Design review of a minibinder against Paenibacillus flagellar protein FliT

Target sequence: MDNLLQELEQLTQVMNQQLEDATYEELEAFVEQRQKLVEAIGKEVEICQMTSAQKDVLRRIMEHDPAIMARMNAHRLEAKDWLQKRNQAKAQRNAYEVGYTPDSILMDRKK

Starting binder: MESLEELIEEFKKENPDIAEDDLDLIQEIMKEYKASDPEVKRKLRKALKIVRMFYMLGGGGSPAYLLLKTNYRRLYRRKRKEEEEEEEE

All structures and binding changes described here were computed, and none was checked by experiment.

The first trial, Thr70Ser in the binder's fourth helix, was predicted to be tolerated. Serine still lay against target Met50 but lost threonine's hydrogen bond to its backbone, and binder Arg73 lost one to the backbone of target Val45. Neither bond appeared essential. The starting design remained the parent.

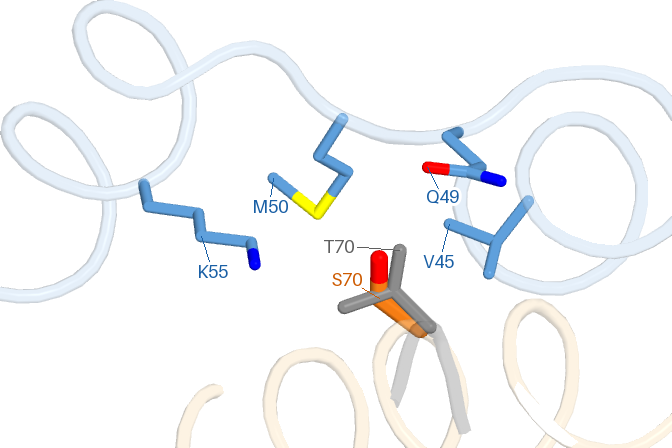
Thr70Ser beside target Val45, Gln49, Met50 and Lys55, with the old side chain in gray, the new one in orange and target residues in blue. Dashes in these pictures mark polar contacts in a single prediction; the text counts only contacts that most of the models share.

Arg77Lys, farther along that helix, left predicted affinity about the same and was not kept. It preserved the positive charge, and neither side chain made lasting contact with FliT.

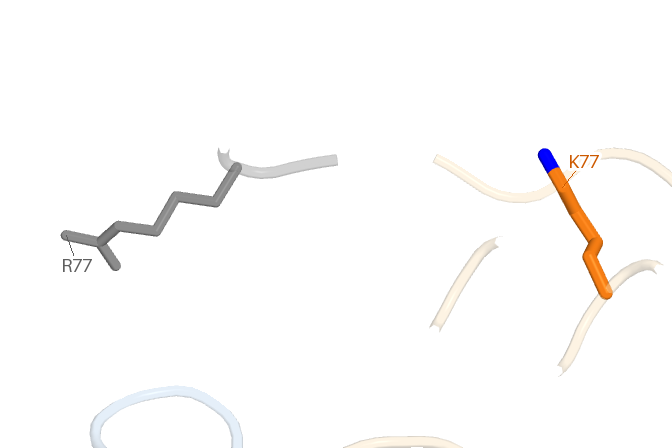
Arg77Lys with the old binder superimposed on the new pose and no target residue near enough to draw.

Arg74Ile, also in the fourth helix, was predicted to be neutral. Isoleucine rested against target loop residue Gln49, which arginine had only grazed, but nonpolar contact with this polar residue apparently offered little. The parent was unchanged.

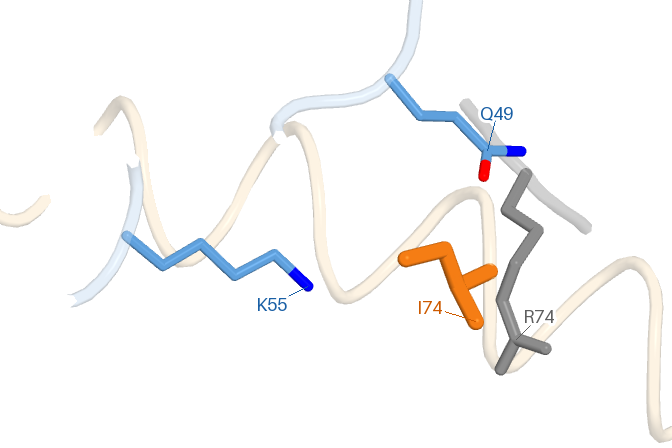
Arg74Ile with target Gln49 and Lys55.

Lys46Ile, in the binder's third helix, was expected to enhance affinity and became the parent. Both side chains lay against target Tyr24, so the gain probably came from the character of the contact: a branched hydrocarbon can cover an aromatic ring without bringing along a flexible, charged tip.

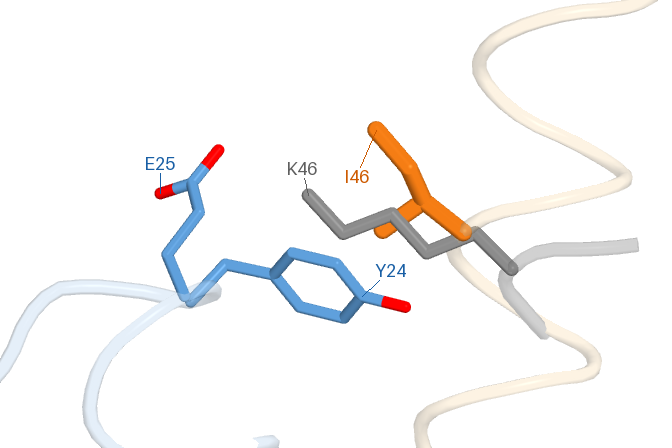
Lys46Ile with target Tyr24 and Glu25.

Predicted affinity was higher again with Ile50Leu, one turn along, and this edit was carried forward. Leucine retained target Tyr24 and His75 but gave up Arg76, while binder Met56 lost target Gln35. These losses did not explain the gain, though leucine's shape or stronger helical preference may have contributed.

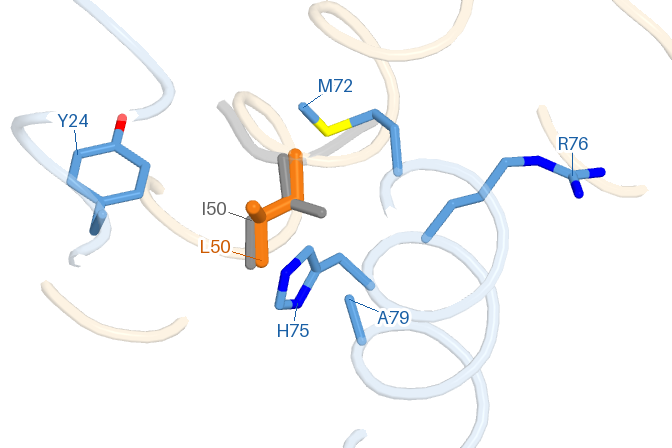
Ile50Leu with target Tyr24, Met72, His75, Arg76 and Ala79.

Leu67Asn, in the fourth helix, was expected to reduce affinity and was dropped. Leucine had lain against target Lys55, Leu58 and Met62, whereas asparagine found no steady partner. The binder shifted, bringing its Leu68 onto target Val38 but separating its Gly61 and Pro63 from target Arg34 and its Ala64 from target Met62. A short, polar amide was probably a poor substitute on this largely nonpolar patch.

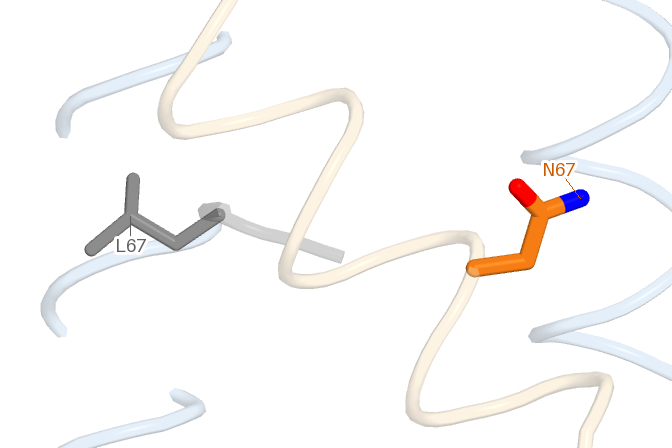
Leu67Asn with the old binder superimposed on the new pose and no target residue near enough to draw.

With Val40Thr, in the third helix, predicted affinity was lower, so valine stayed. It had packed against target Arg86, while threonine only skimmed Arg86 and Trp82. Binder Arg73 also lost its packing against target Glu46. Since valine and threonine are similar in size, exchanging a methyl for a hydroxyl likely weakened a useful nonpolar contact.

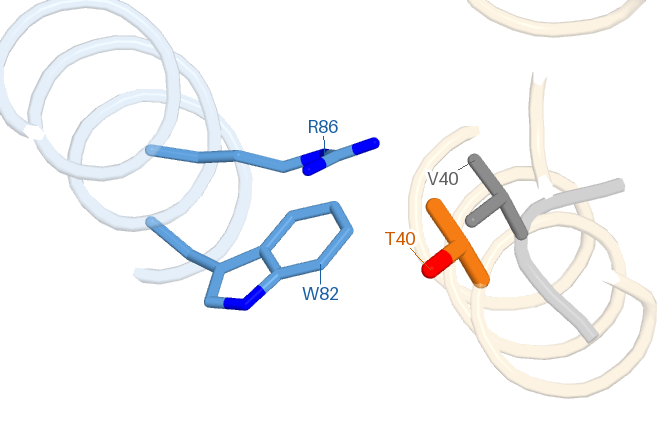
Val40Thr with target Trp82 and Arg86.

Phe54Met, in the third helix, was predicted to be severely damaging and was rejected. Methionine reached the same target residues as phenylalanine: Met69, Met72, Asn73 and Arg76. Some packing was gained elsewhere, but binder Asp21 and Asp22 lost their salt bridges to target Lys80, and binder Leu25 left target Leu83. A broad, rigid ring may have seated the binder in a way a flexible chain could not.

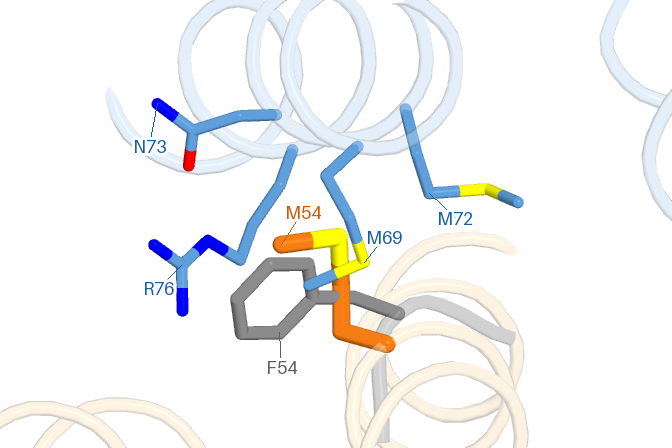
Phe54Met with target Met69, Met72, Asn73 and Arg76.

Val51Leu, in the same helix, lowered predicted affinity and was not retained. Both residues touched target Arg76, but the salt bridge from binder Asp22 to target Lys80 disappeared. The longer side chain may have crowded this charged region.

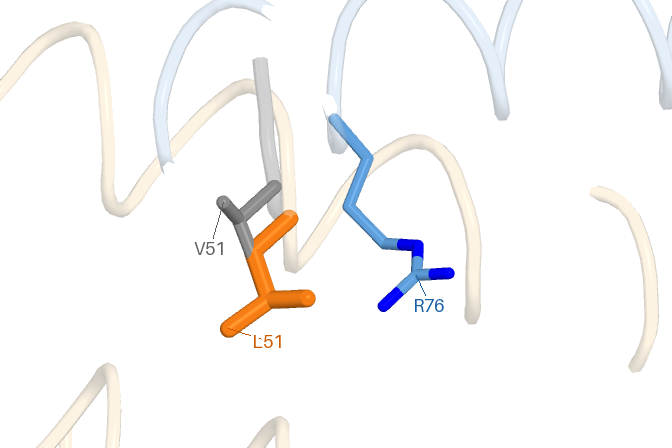
Val51Leu with target Arg76.

The combination Lys13Arg/Gly58Gln/Glu83Gly was predicted to be advantageous and became the parent. Binder positions 13 and 83, in the first and fourth helices, had no stable contact with FliT before or after. In the loop following the third helix, Gln58 lay against target Met69, which glycine had scarcely reached, while binder Met53 lost target Met72. The added side chain was a plausible contributor, but none of these edits was tested alone.

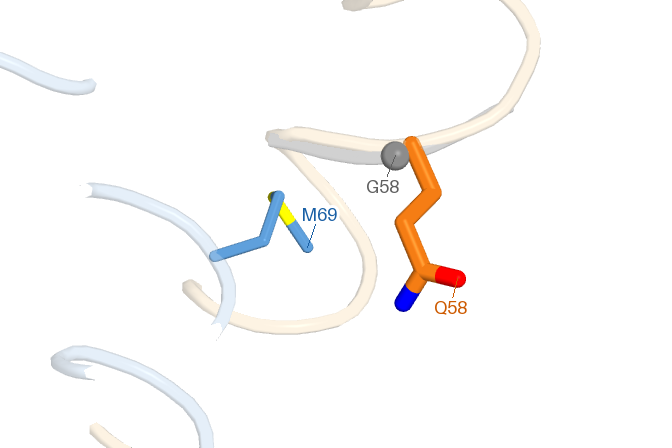
Gly58Gln with target Met69.

Glu32Trp/Ile46Trp/Phe54Thr was expected to reduce affinity sharply and was discarded. In the binder's second helix, Trp32 traded a salt bridge to target Lys90 for packing against Lys90 and Asn87 and a hydrogen bond to Asn87. Binder Trp46 kept target Tyr24 and added Ala79, while binder Thr54 kept target Met69 and Met72 but lost Asn73 and Arg76. The salt bridges from binder Asp21 to target Arg76 and from binder Asp22 to target Lys80 also broke. Removal of the phenylalanine ring was a likely cause, given Phe54Met, although either tryptophan could have contributed.

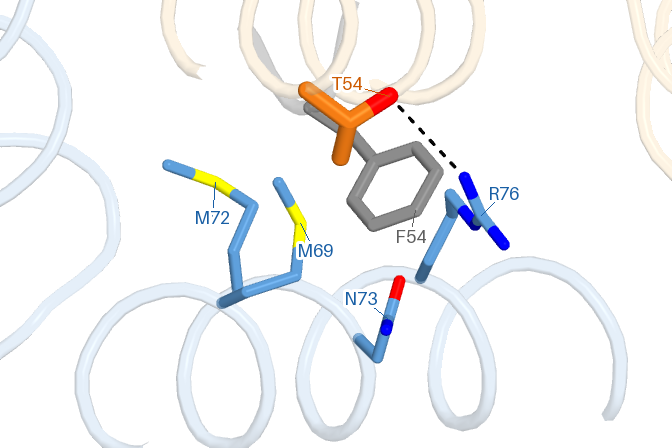
Phe54Thr with target Met69, Met72, Asn73 and Arg76.

Predicted affinity was far lower with Pro63Leu, near the start of the fourth helix, so proline stayed. Leucine kept target Arg34, Leu58 and Ile61 and added Leu8 and Met62. However, binder Leu57 left target Phe30, and the same two aspartate salt bridges broke. Proline's compact ring and constrained backbone may have positioned the neighboring helices, a role that extra bulk could not fill.

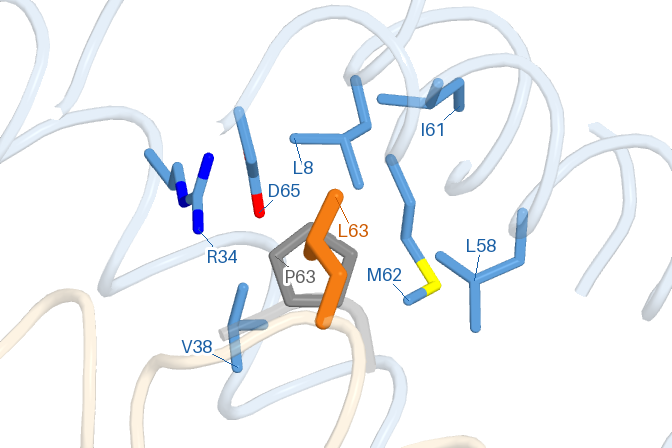
Pro63Leu with target Leu8, Arg34, Val38, Leu58, Ile61, Met62 and Asp65.

Phe54Met, repeated on the current parent, was again predicted to be highly damaging and was set aside. Methionine preserved the local partners, yet binder Asp21 lost target Arg76, binder Asp22 lost target Lys80, and binder Leu57 lost target Phe30. The preference for the ring thus held in both backgrounds.

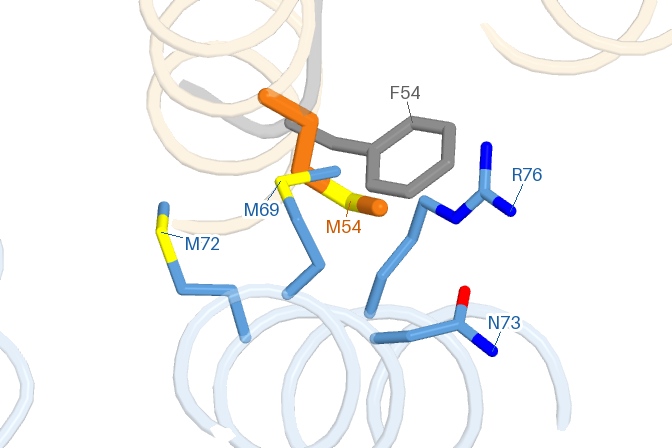
Phe54Met with target Met69, Met72, Asn73 and Arg76.

Phe54Met/Gly60Leu/Pro63Leu gave much lower predicted affinity and was not adopted. Binder Met54 kept phenylalanine's partners, and Leu60, in the binder's loop, spread over target Arg34, Gln35 and Val38, where glycine had only brushed Val38. Binder Leu63 exchanged target Arg34, Leu58 and Ile61 for Val38. The whole binder moved, and its Met53 and Leu57 lost target Val31 and Phe30, respectively. Phe54Met and Pro63Leu had each been predicted to be very damaging alone, so the result said little about Gly60Leu.

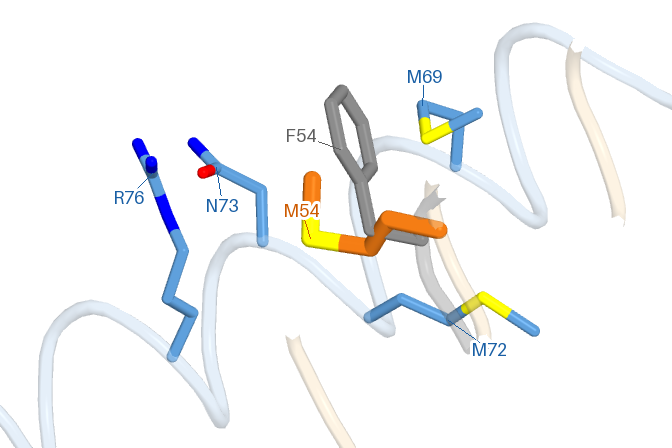
Phe54Met with target Met69, Met72, Asn73 and Arg76.

Lys43Ile, in the third helix, was expected to reduce affinity and was dropped. Both residues lay against target Trp82, and binder Met53 regained target Met72, so the contacts offered no clear explanation. Lysine's long chain and positive charge may have suited the indole ring better. The exchange favored beside target Tyr24 did not transfer to this aromatic residue.

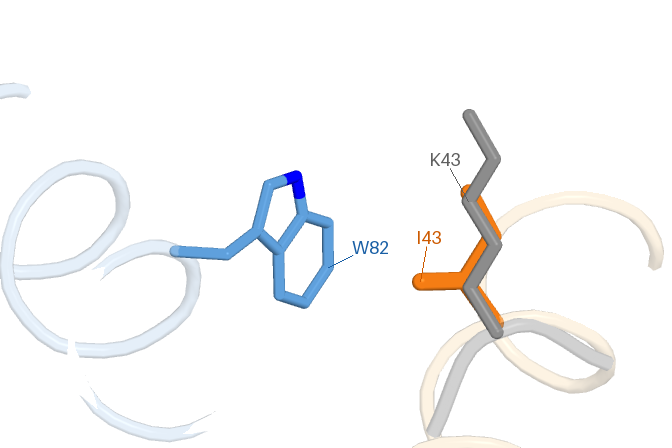
Lys43Ile with target Trp82.

On its own, Gly60Leu was predicted to be tolerated, and the parent stood. Like glycine, leucine hardly reached target Val38, while binder Lys69 lost its packing against target Gly42. The loop seemed to have room for bulk but little use for it in this pose.

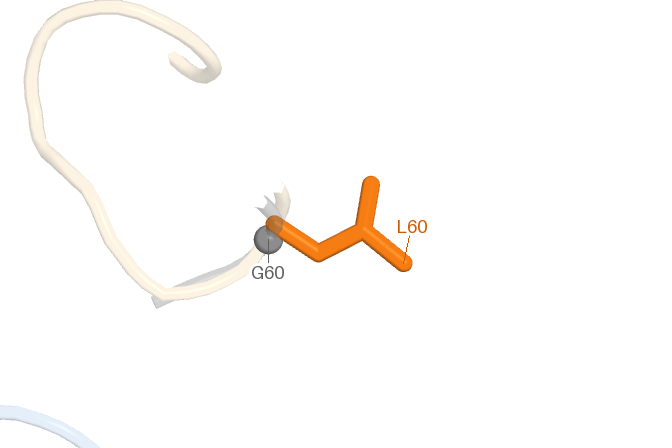
Gly60Leu with no target residue near enough to draw.

Ile8Val, in the binder's first helix, made no appreciable difference to predicted affinity and was not carried forward. It shortened a nonpolar side chain that had no persistent contact with FliT in either form.

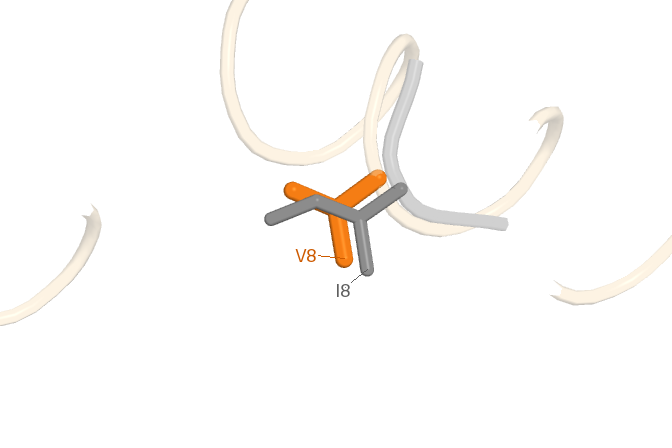
Ile8Val with no target residue near enough to draw.

Arg73Leu, in the fourth helix, left predicted affinity essentially unchanged, and arginine was retained. Leucine packed against target Val45 and Glu46 but could not make arginine's hydrogen bond to the Glu46 backbone. Binder Arg77 instead bonded to the backbone of both target residues, which may have compensated.

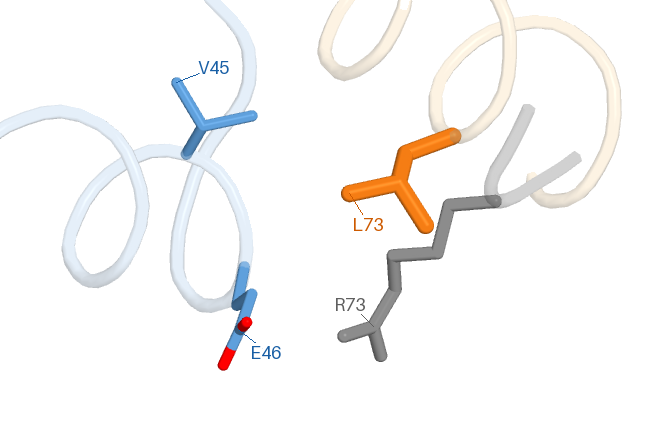
Arg73Leu with target Val45 and Glu46.

The best design overall carried Lys13Arg/Lys46Ile/Ile50Leu/Gly58Gln/Glu83Gly. Its interface was modelled with confidence, and its predicted affinity was far higher than that of the starting binder.

Final binder: MESLEELIEEFKRENPDIAEDDLDLIQEIMKEYKASDPEVKRKLRIALKLVRMFYMLQGGGSPAYLLLKTNYRRLYRRKRKEGEEEEEE

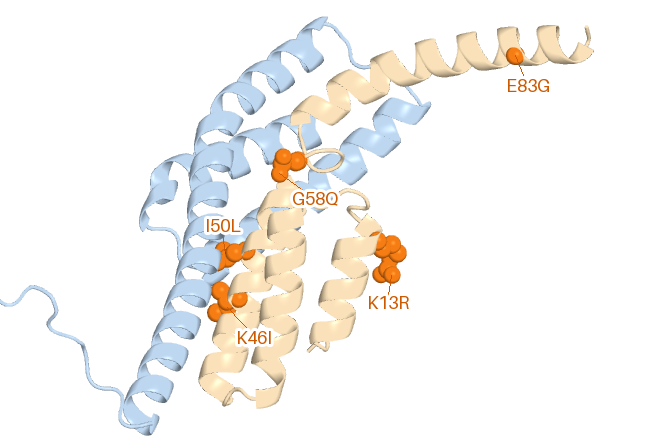
The final complex, with FliT in pale blue, the binder in pale orange and side chains that differ from the start as orange spheres.

The predictions favored a mainly nonpolar third helix on the binder, with Ile46 and Leu50 against target Tyr24 and the aromatic Phe54 among target Met69, Met72, Asn73 and Arg76. Binder Met53 and Leu57, though never varied, extended this surface over target Val31. The same helix preferred valine at 40 beside target Arg86, lysine at 43 against target Trp82, and compact valine at 51 beside target Arg76. In the binder's fourth helix, rigid Pro63 and nonpolar Leu67 were favored around target Leu58. Binder Gln58 against target Met69 was supported only as part of a combination, while binder positions 8, 60, 70, 73, 74 and 77 accepted the substitutions tried without predicted benefit.

The predictions argued against replacing binder Phe54 or Pro63, putting polar residues at 40 or 67, or enlarging 51. They also favored preserving the salt bridges from binder Asp21 and Asp22 to target Arg76 and Lys80. Those aspartates were never edited, but the link from Asp22 to Lys80 broke in every severely damaging trial, even when new packing appeared elsewhere.